Reviewing a minibinder against a mycobacterial heme-binding protein

An arginine stands out at this site, reaching from a helix of the target to meet two phenylalanines and a glutamate of the starting binder. The target is a heme-binding protein from an unclassified Mycobacterium, possibly a single domain of it, and the binder is a 77-residue minibinder with three helices. All structures and binding effects here are model predictions, and experiments might show something different.

Target sequence: MMAGAVVLGGGAAAAQPPAPPPPAPPNCSPADWAGVRAGVAAAVSAYLYTHPPVNDFFATLKGQSREEMRPQVQQYMDANPQVRSELEAIRKPATDFLDRCR

Starting binder: NNMEQIIFALYIKGMSPENAEDFFNIVKEMEEAMATGKPPKRKKSKVSSSQRRKLIEKAAFYLEDVRAARAAARAAQ

Here is the predicted structure of the unmutated complex.
Amino acid sequence: MMAGAVVLGGGAAAAQPPAPPPPAPPNCSPADWAGVRAGVAAAVSAYLYTHPPVNDFFATLKGQSREEMRPQVQQYMDANPQVRSELEAIRKPATDFLDRCR
Amino acid sequence: NNMEQIIFALYIKGMSPENAEDFFNIVKEMEEAMATGKPPKRKKSKVSSSQRRKLIEKAAFYLEDVRAARAAARAAQ
């Protein structure tokens, strides 16, 4: 009466380093762009809520054409370098994405 | 709310006058194309074809950010 196989083995397999994972491809898909845009939009909203004088300045632009707004925005940023710097930081993920994915 | 105006500022900051003018025209053409269903007309530009393609992609980003800003402005009312 023979029941089952018995396997006896010993010894550890020699260590073989695992292959490194392949590098992740650059992500430039529409889903990646949507994520970047959502992050920038959230940062803009938070910025306006936490900086009422900046929000008030942009309220004065309401109803103006883009051509009318540009020089006023430029003057404001020139007079407010901290606002300019923070807006650069807020937009940087979008700027980096555009530079990387074109 | 004022998010549209600050988003405008984000996109035009650091642009040369020529790039900004081209950007405004592209945005306007895209808005008209979306409203009418008619393809936008090609316009004369002083920027290179490579730079114009970059501005077209920025304009698409800008318009999507404006859409999100309008939704956020309605939530803030």
């Amino acid at each position: 009466m023979m029941a089952g196989a018995v396997v006896l083995g010993g010894g550890a397999a020699a260590a073989q380093p695992p292959a490194p994972p392949p590098p992740a491809p650059p992500n430039c898909s529409p889903a990646d762009w949507a994520g970047v845009r959502a992050g920038v939009a959230a940062a803009v909203s938070a910025y306006l809520y936490t900086h009422p004088p900046v929000n008030d300045f942009f309220a004065t632009l309401k109803g103006q054409s883009r051509e009318e707004m540009r020089p006023q925005v430029q003057q404001y940023m020139d007079a407010n370098p901290q606002v300019r710097s923070e807006l650069e930081a807020i937009r940087k993920p979008a700027t980096d994405f555009l530079d990387r994915c074109r | 709310n004022n998010m549209e105006q600050i988003i405008f500022a984000l996109y035009i900051k650091g642009m040369s006058p020529e790039n900004a003018e081209d950007f405004f025209n592209i945005v306007k053409e895209m808005e008209e194309a979306m409203a009418t269903g008619k393809p936008p007309k090609r316009k004369k530009s002083k920027v290179s074809s490579s730079q114009r393609r970059k501005l077209i992609e920025k304009a698409a980003f800008y318009l999507e950010d404006v859409r999100a800003a309008r939704a956020a402005a309605r939530a803030a009312q």

That arginine is the target's R66. The binder's first helix lies across a nonpolar patch that includes target F58, V73 and L87, its second faces target R66 and R70, and its third reaches target W33, L98 and R102. Each design below makes changes to the best binder so far, called the reference, and is compared with it.

The first design combines Y11R and K13M, and its predicted affinity is much higher. In the first helix, binder K13 gives up a salt bridge with target E88, while M13 rests against target M77, L87 and E88 and makes a backbone hydrogen bond to R84. Methionine plausibly suits this partly greasy spot. Binder R11 replaces tyrosine's contact with target R91 by a nearby like charge, which hardly explains a gain. The pose also shifts, moving binder N2's hydrogen bonding from target N55 to the backbone of F58. Neither change can be credited alone, and both enter the reference.

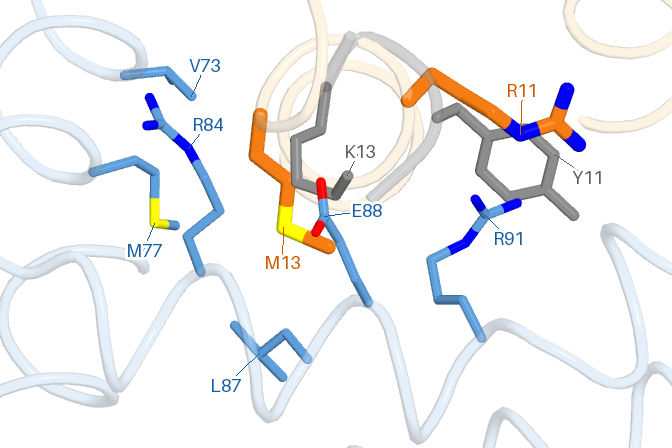
Y11R and K13M near target M77, R84, L87, E88 and R91, with old side chains gray, new ones orange and target residues blue. The close-ups each come from a single predicted structure, whose polar contacts are dashed; a bond that most other predictions lack is treated as absent in the text.

M13E with A20T is expected to hurt badly, and the model cannot place the binder with confidence. Glutamate would bring a negative charge to target M77, L87 and E88, where methionine fits in the reference. Threonine adds a branch where binder A20, in the second helix, touches target R70. Either could be responsible, and neither is kept.

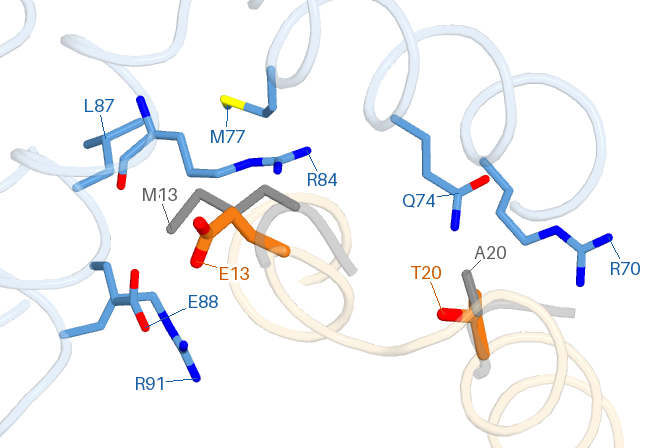
M13E and A20T with target R70, M77, L87 and E88.

Pairing L10A with E31Q makes the binder far less likely to bind, by the model. In the reference, binder L10 lies against target V44, L87 and R91, and binder E31 forms a salt bridge with target R66. The variant has no reliable pose. It gives up both nonpolar bulk and a complementary charge, so the two costs cannot be separated.

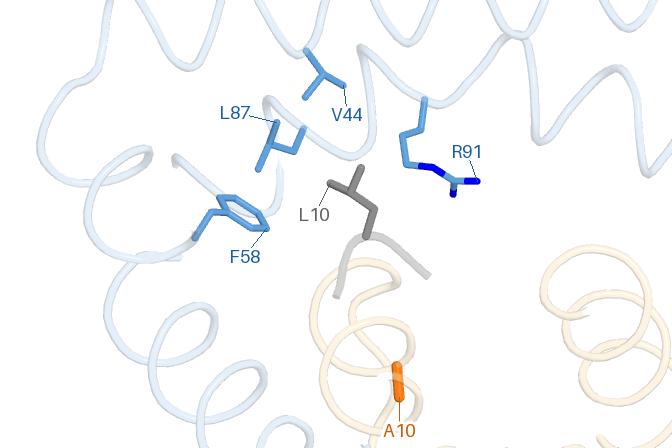
L10A overlaid on the reference pose, with target V44, F58, L87 and R91.

Q5R is predicted to be severely damaging. Binder Q5, early in the first helix, touches target L61 and M69 and hydrogen-bonds to the backbone of Q64. No dependable binding arrangement emerges with arginine, perhaps because it is too long for this niche or brings positive charge too near target K62 and R66.

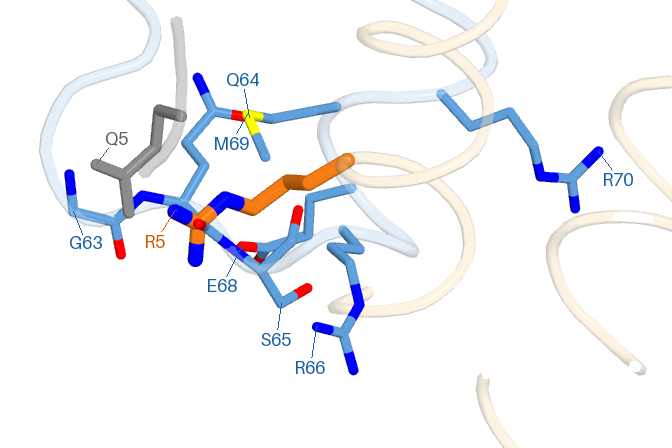
Q5R overlaid on the reference pose, with target Q64, R66 and M69.

With A68E, predicted affinity is essentially unchanged. Binder A68, in the third helix, only grazes target R37, whereas glutamate reaches it and forms a salt bridge. Elsewhere, binder A20 loses contact with target R70. The new charge pair brings no net benefit here, and the reference keeps alanine.

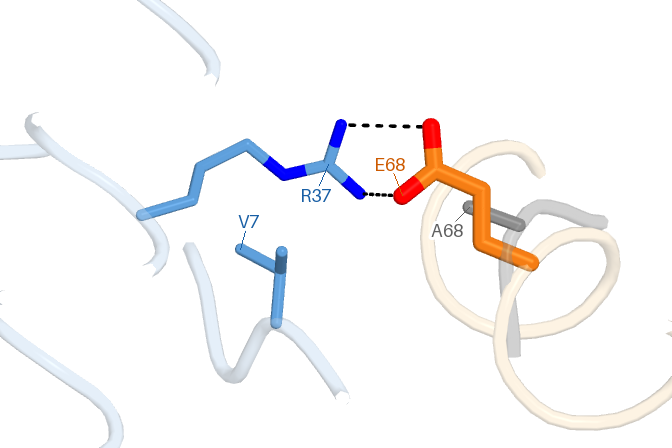
A68E with target V7 and R37.

F24V is expected to help. Binder F24, in the second helix, lies against target R66 and E67, and the smaller valine retains both while also meeting R70. Binder E21 comes into contact with target R70, and binder Q5 gains contact with target K62 while losing its hydrogen bond to Q64. Removing the ring may let this helix settle more comfortably against the long charged side chains. V24 joins the reference.

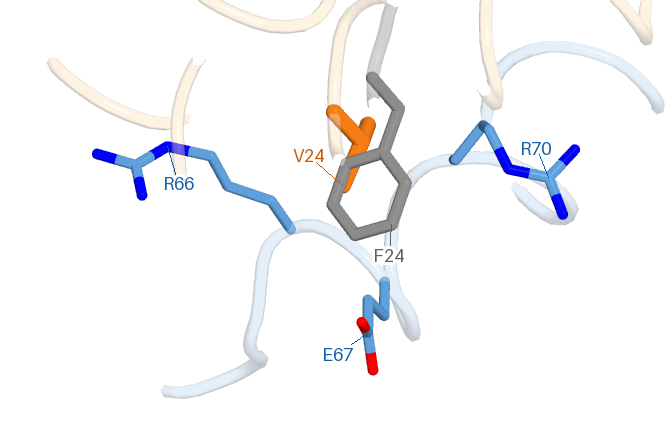
F24V with target R66, E67 and R70.

A68E, now made with V24 present, is predicted to be advantageous. The glutamate leans on target R37, which alanine scarcely reaches, though this time there is no salt bridge. An acid beside arginine is chemically reasonable, but the contacts do not explain why it pays off only now. Its value may depend on the rest of the binder. E68 is carried forward.

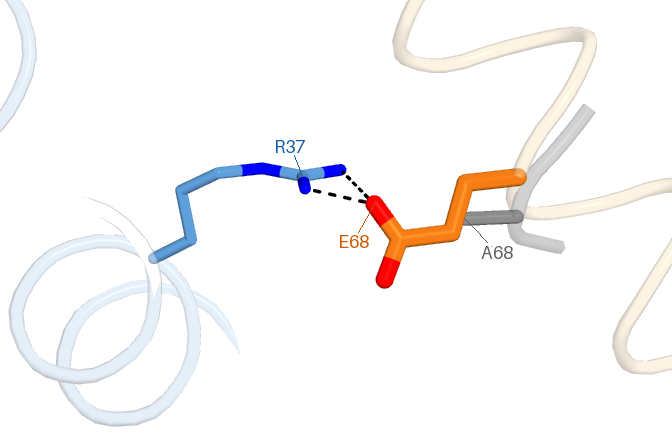
A68E beside target R37.

F61N is predicted to be tolerated, with about the same result as the reference. Binder F61, in the third helix, touches target L98, and asparagine does too. This contact apparently does not need an aromatic ring. With nothing gained, phenylalanine stays.

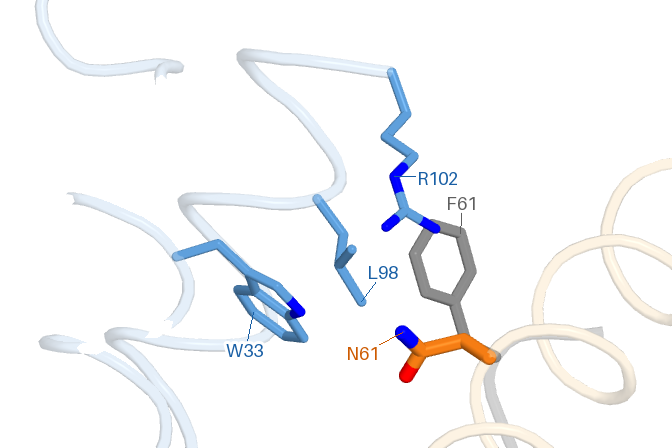
F61N with target W33, L98 and R102.

Predicted affinity is far lower with I12Y and M13E together, and the binder's placement becomes uncertain. Binder I12 normally fits against target R70 and V73, where tyrosine may be too large. Glutamate again replaces the methionine beside target M77, L87 and E88. M13E is common to both designs that contain it and fare badly, so it is a natural suspect, but it has a partner each time.

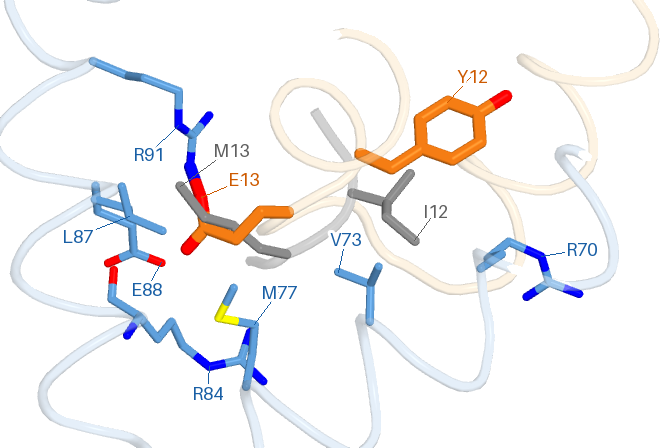
I12Y and M13E with target R70, V73, M77, L87 and E88.

F8D with E68D is expected to hurt greatly, leaving no trustworthy pose. In the first helix, the ring of binder F8 sits among target R66, M69 and R70, covering a surface that a short aspartate could not. Shortening binder E68 may also pull it away from target R37. The separate effects are unknown.

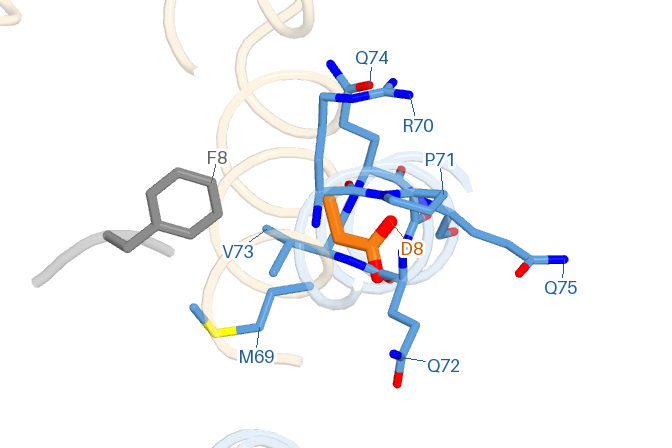
F8D overlaid on the reference pose, with target M69, R70 and V73.

E21Q leaves the binder about as likely to bind, by the model. Binder E21, in the second helix, rests against target R70, while glutamine hydrogen-bonds to both E67 and R70. Those bonds may merely offset the loss of a negative charge near the arginine. The reference is unchanged.

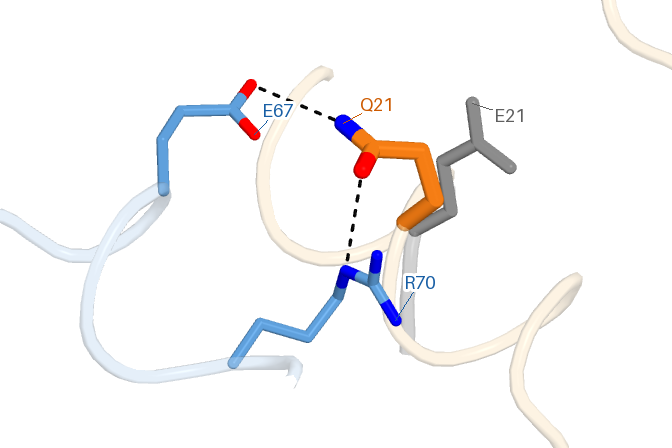
E21Q with target E67 and R70.

For M15Y, predicted affinity is much lower. Binder M15 lies in the loop after the first helix and hydrogen-bonds to target Q74 through its backbone. Tyrosine could in principle make the same bond, so that contact does not explain why the model finds no convincing pose. Methionine may instead support the shape of the loop.

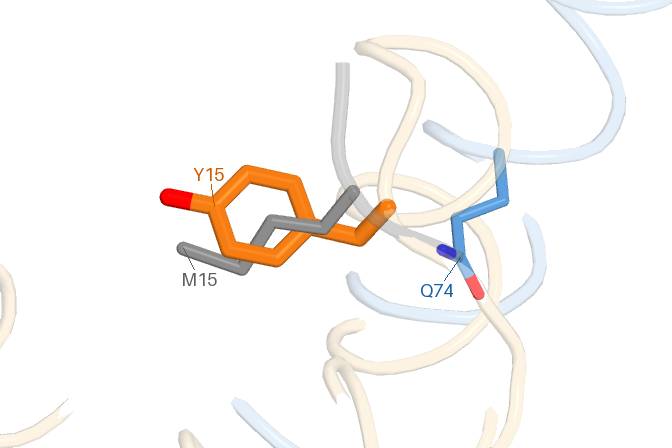
M15Y overlaid on the reference pose, beside target Q74.

Y62V is predicted to be damaging. From the third helix, binder Y62 both lies against target R66 and hydrogen-bonds to it. Valine, lacking the reach and the hydroxyl, makes no consistent contact with the target. Binder Q5 also loses target K62, and binder F8 loses target R70, suggesting that the tyrosine helps seat the wider interface. Y62 stays.

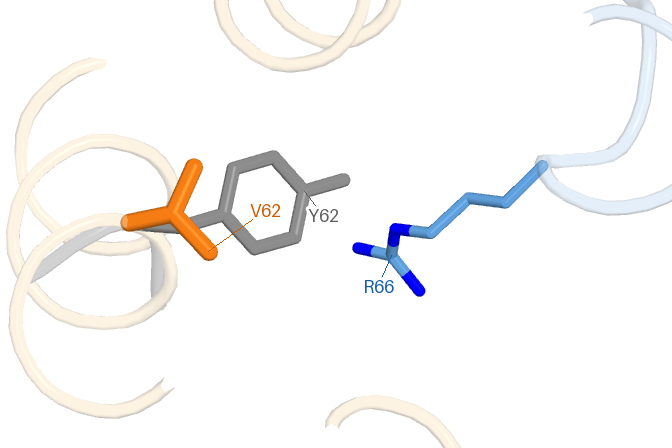
Y62V beside target R66.

S16A is expected neither to help nor to hurt. Serine and alanine at this binder loop position both only brush target Q74, so the hydroxyl seems to contribute little. The change is not adopted.

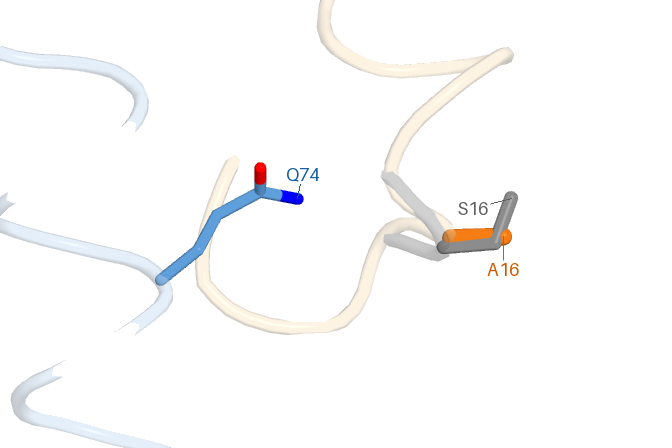
S16A beside target Q74.

Combining M15T and F61N makes binding much less likely, by the model, and no firm pose is found. The changes affect the binder's loop beside target Q74 and its third helix at target L98. Since F61N alone is tolerated, suspicion falls on M15T, although a joint effect is possible. Threonine, like tyrosine, may fail to support the loop as methionine does.

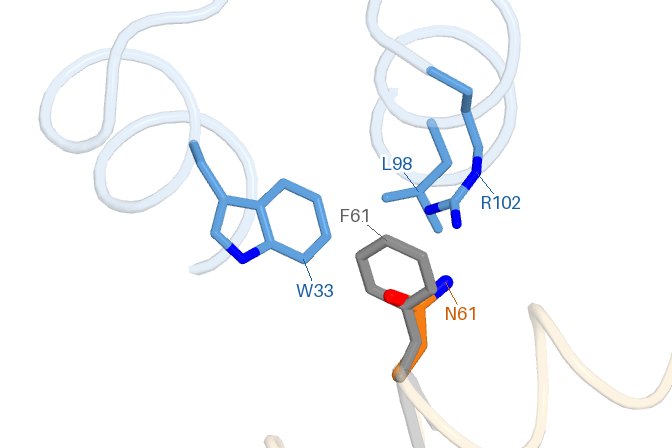
F61N overlaid on the reference pose, with target W33, L98 and R102.

F8E is predicted to be highly damaging. Replacing the binder's ring among target R66, M69 and R70 with glutamate leaves the model unable to settle on a pose. Two neighboring arginines might seem to invite an acid, but this single change suggests that they are better served by a broad nonpolar face, which can lie against their hydrocarbon stems and the methionine.

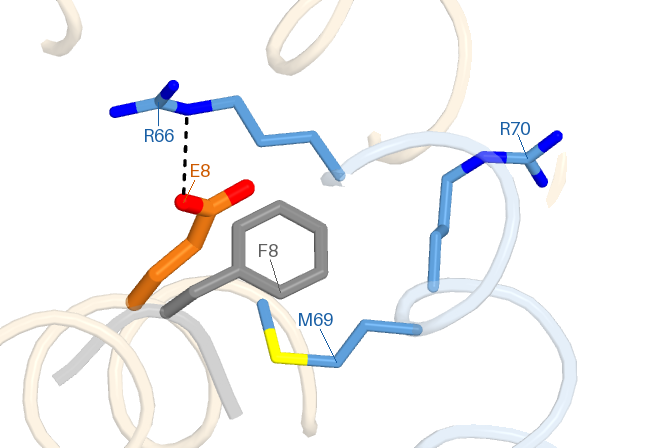
F8E with target R66, M69 and R70.

Predicted affinity holds steady with V24I. Isoleucine touches target R66, E67 and R70 just as valine does, and binder I12 gains a contact with target Q74 without evident benefit. Either branched aliphatic side chain seems to fit here. The reference retains valine.

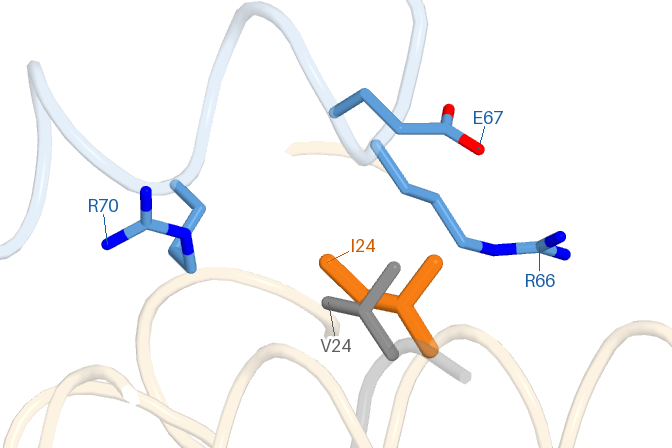
V24I with target R66, E67 and R70.

F8M together with A9V is expected to hurt substantially, and the binder has no well-supported placement. Methionine remains nonpolar but lacks the flat ring that binder F8 presents to target R66, M69 and R70. Binder A9 sits against target F58 and V73, where valine may not have room. Either change could account for the loss, and both are left out.

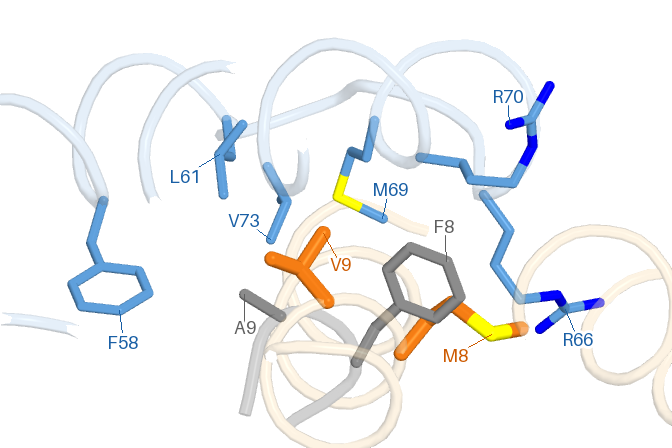
F8M and A9V overlaid on the reference pose, with target F58, R66, M69, R70 and V73.

The best design overall carries Y11R, K13M, F24V and A68E. Its predicted affinity is far higher than that of the starting binder, and its interface is modelled with confidence.

Final binder: NNMEQIIFALRIMGMSPENAEDFVNIVKEMEEAMATGKPPKRKKSKVSSSQRRKLIEKAAFYLEDVREARAAARAAQ

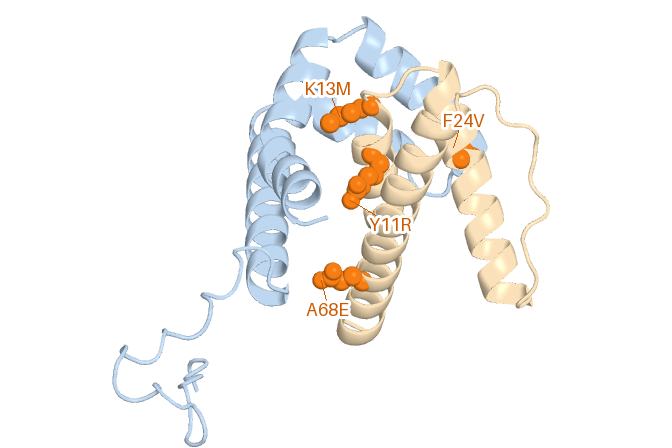
The whole final complex, with the target pale blue, the binder pale orange and side chains that differ from the start as orange spheres.

For this target, the predictions favor a binder whose first helix offers a largely nonpolar face. That means a phenylalanine at position 8 for target R66, M69 and R70, and a glutamine at 5 beside target L61, K62 and M69. The favored face also has a small alanine at 9 against target F58 and V73, and hydrophobic side chains at 10, 12 and 13 spanning target V44, V73, M77 and L87. Those positions are changed only in pairs, so their individual needs are less certain, as is the value of binder R11.

Around target R66 and R70, the predictions favor valine or isoleucine at binder position 24 and tyrosine at 62, with binder E31 supplying a salt bridge to R66. Methionine is preferred at 15 in the loop. Binder E57 pairs with target R102 and binder D65 with target R37, where glutamate at 68 can help in the right background. Binder positions 16, 21 and 61 accept the substitutions tried.

The predictions argue against an acid at binder position 8, arginine at 5, tyrosine at 15 and valine at 62, and more tentatively against glutamate at 13 and threonine at 15. Despite the target's many arginines, adding an opposite charge or a hydrogen bond does not reliably raise predicted affinity, and preserving the close fit of the side chains appears to matter more.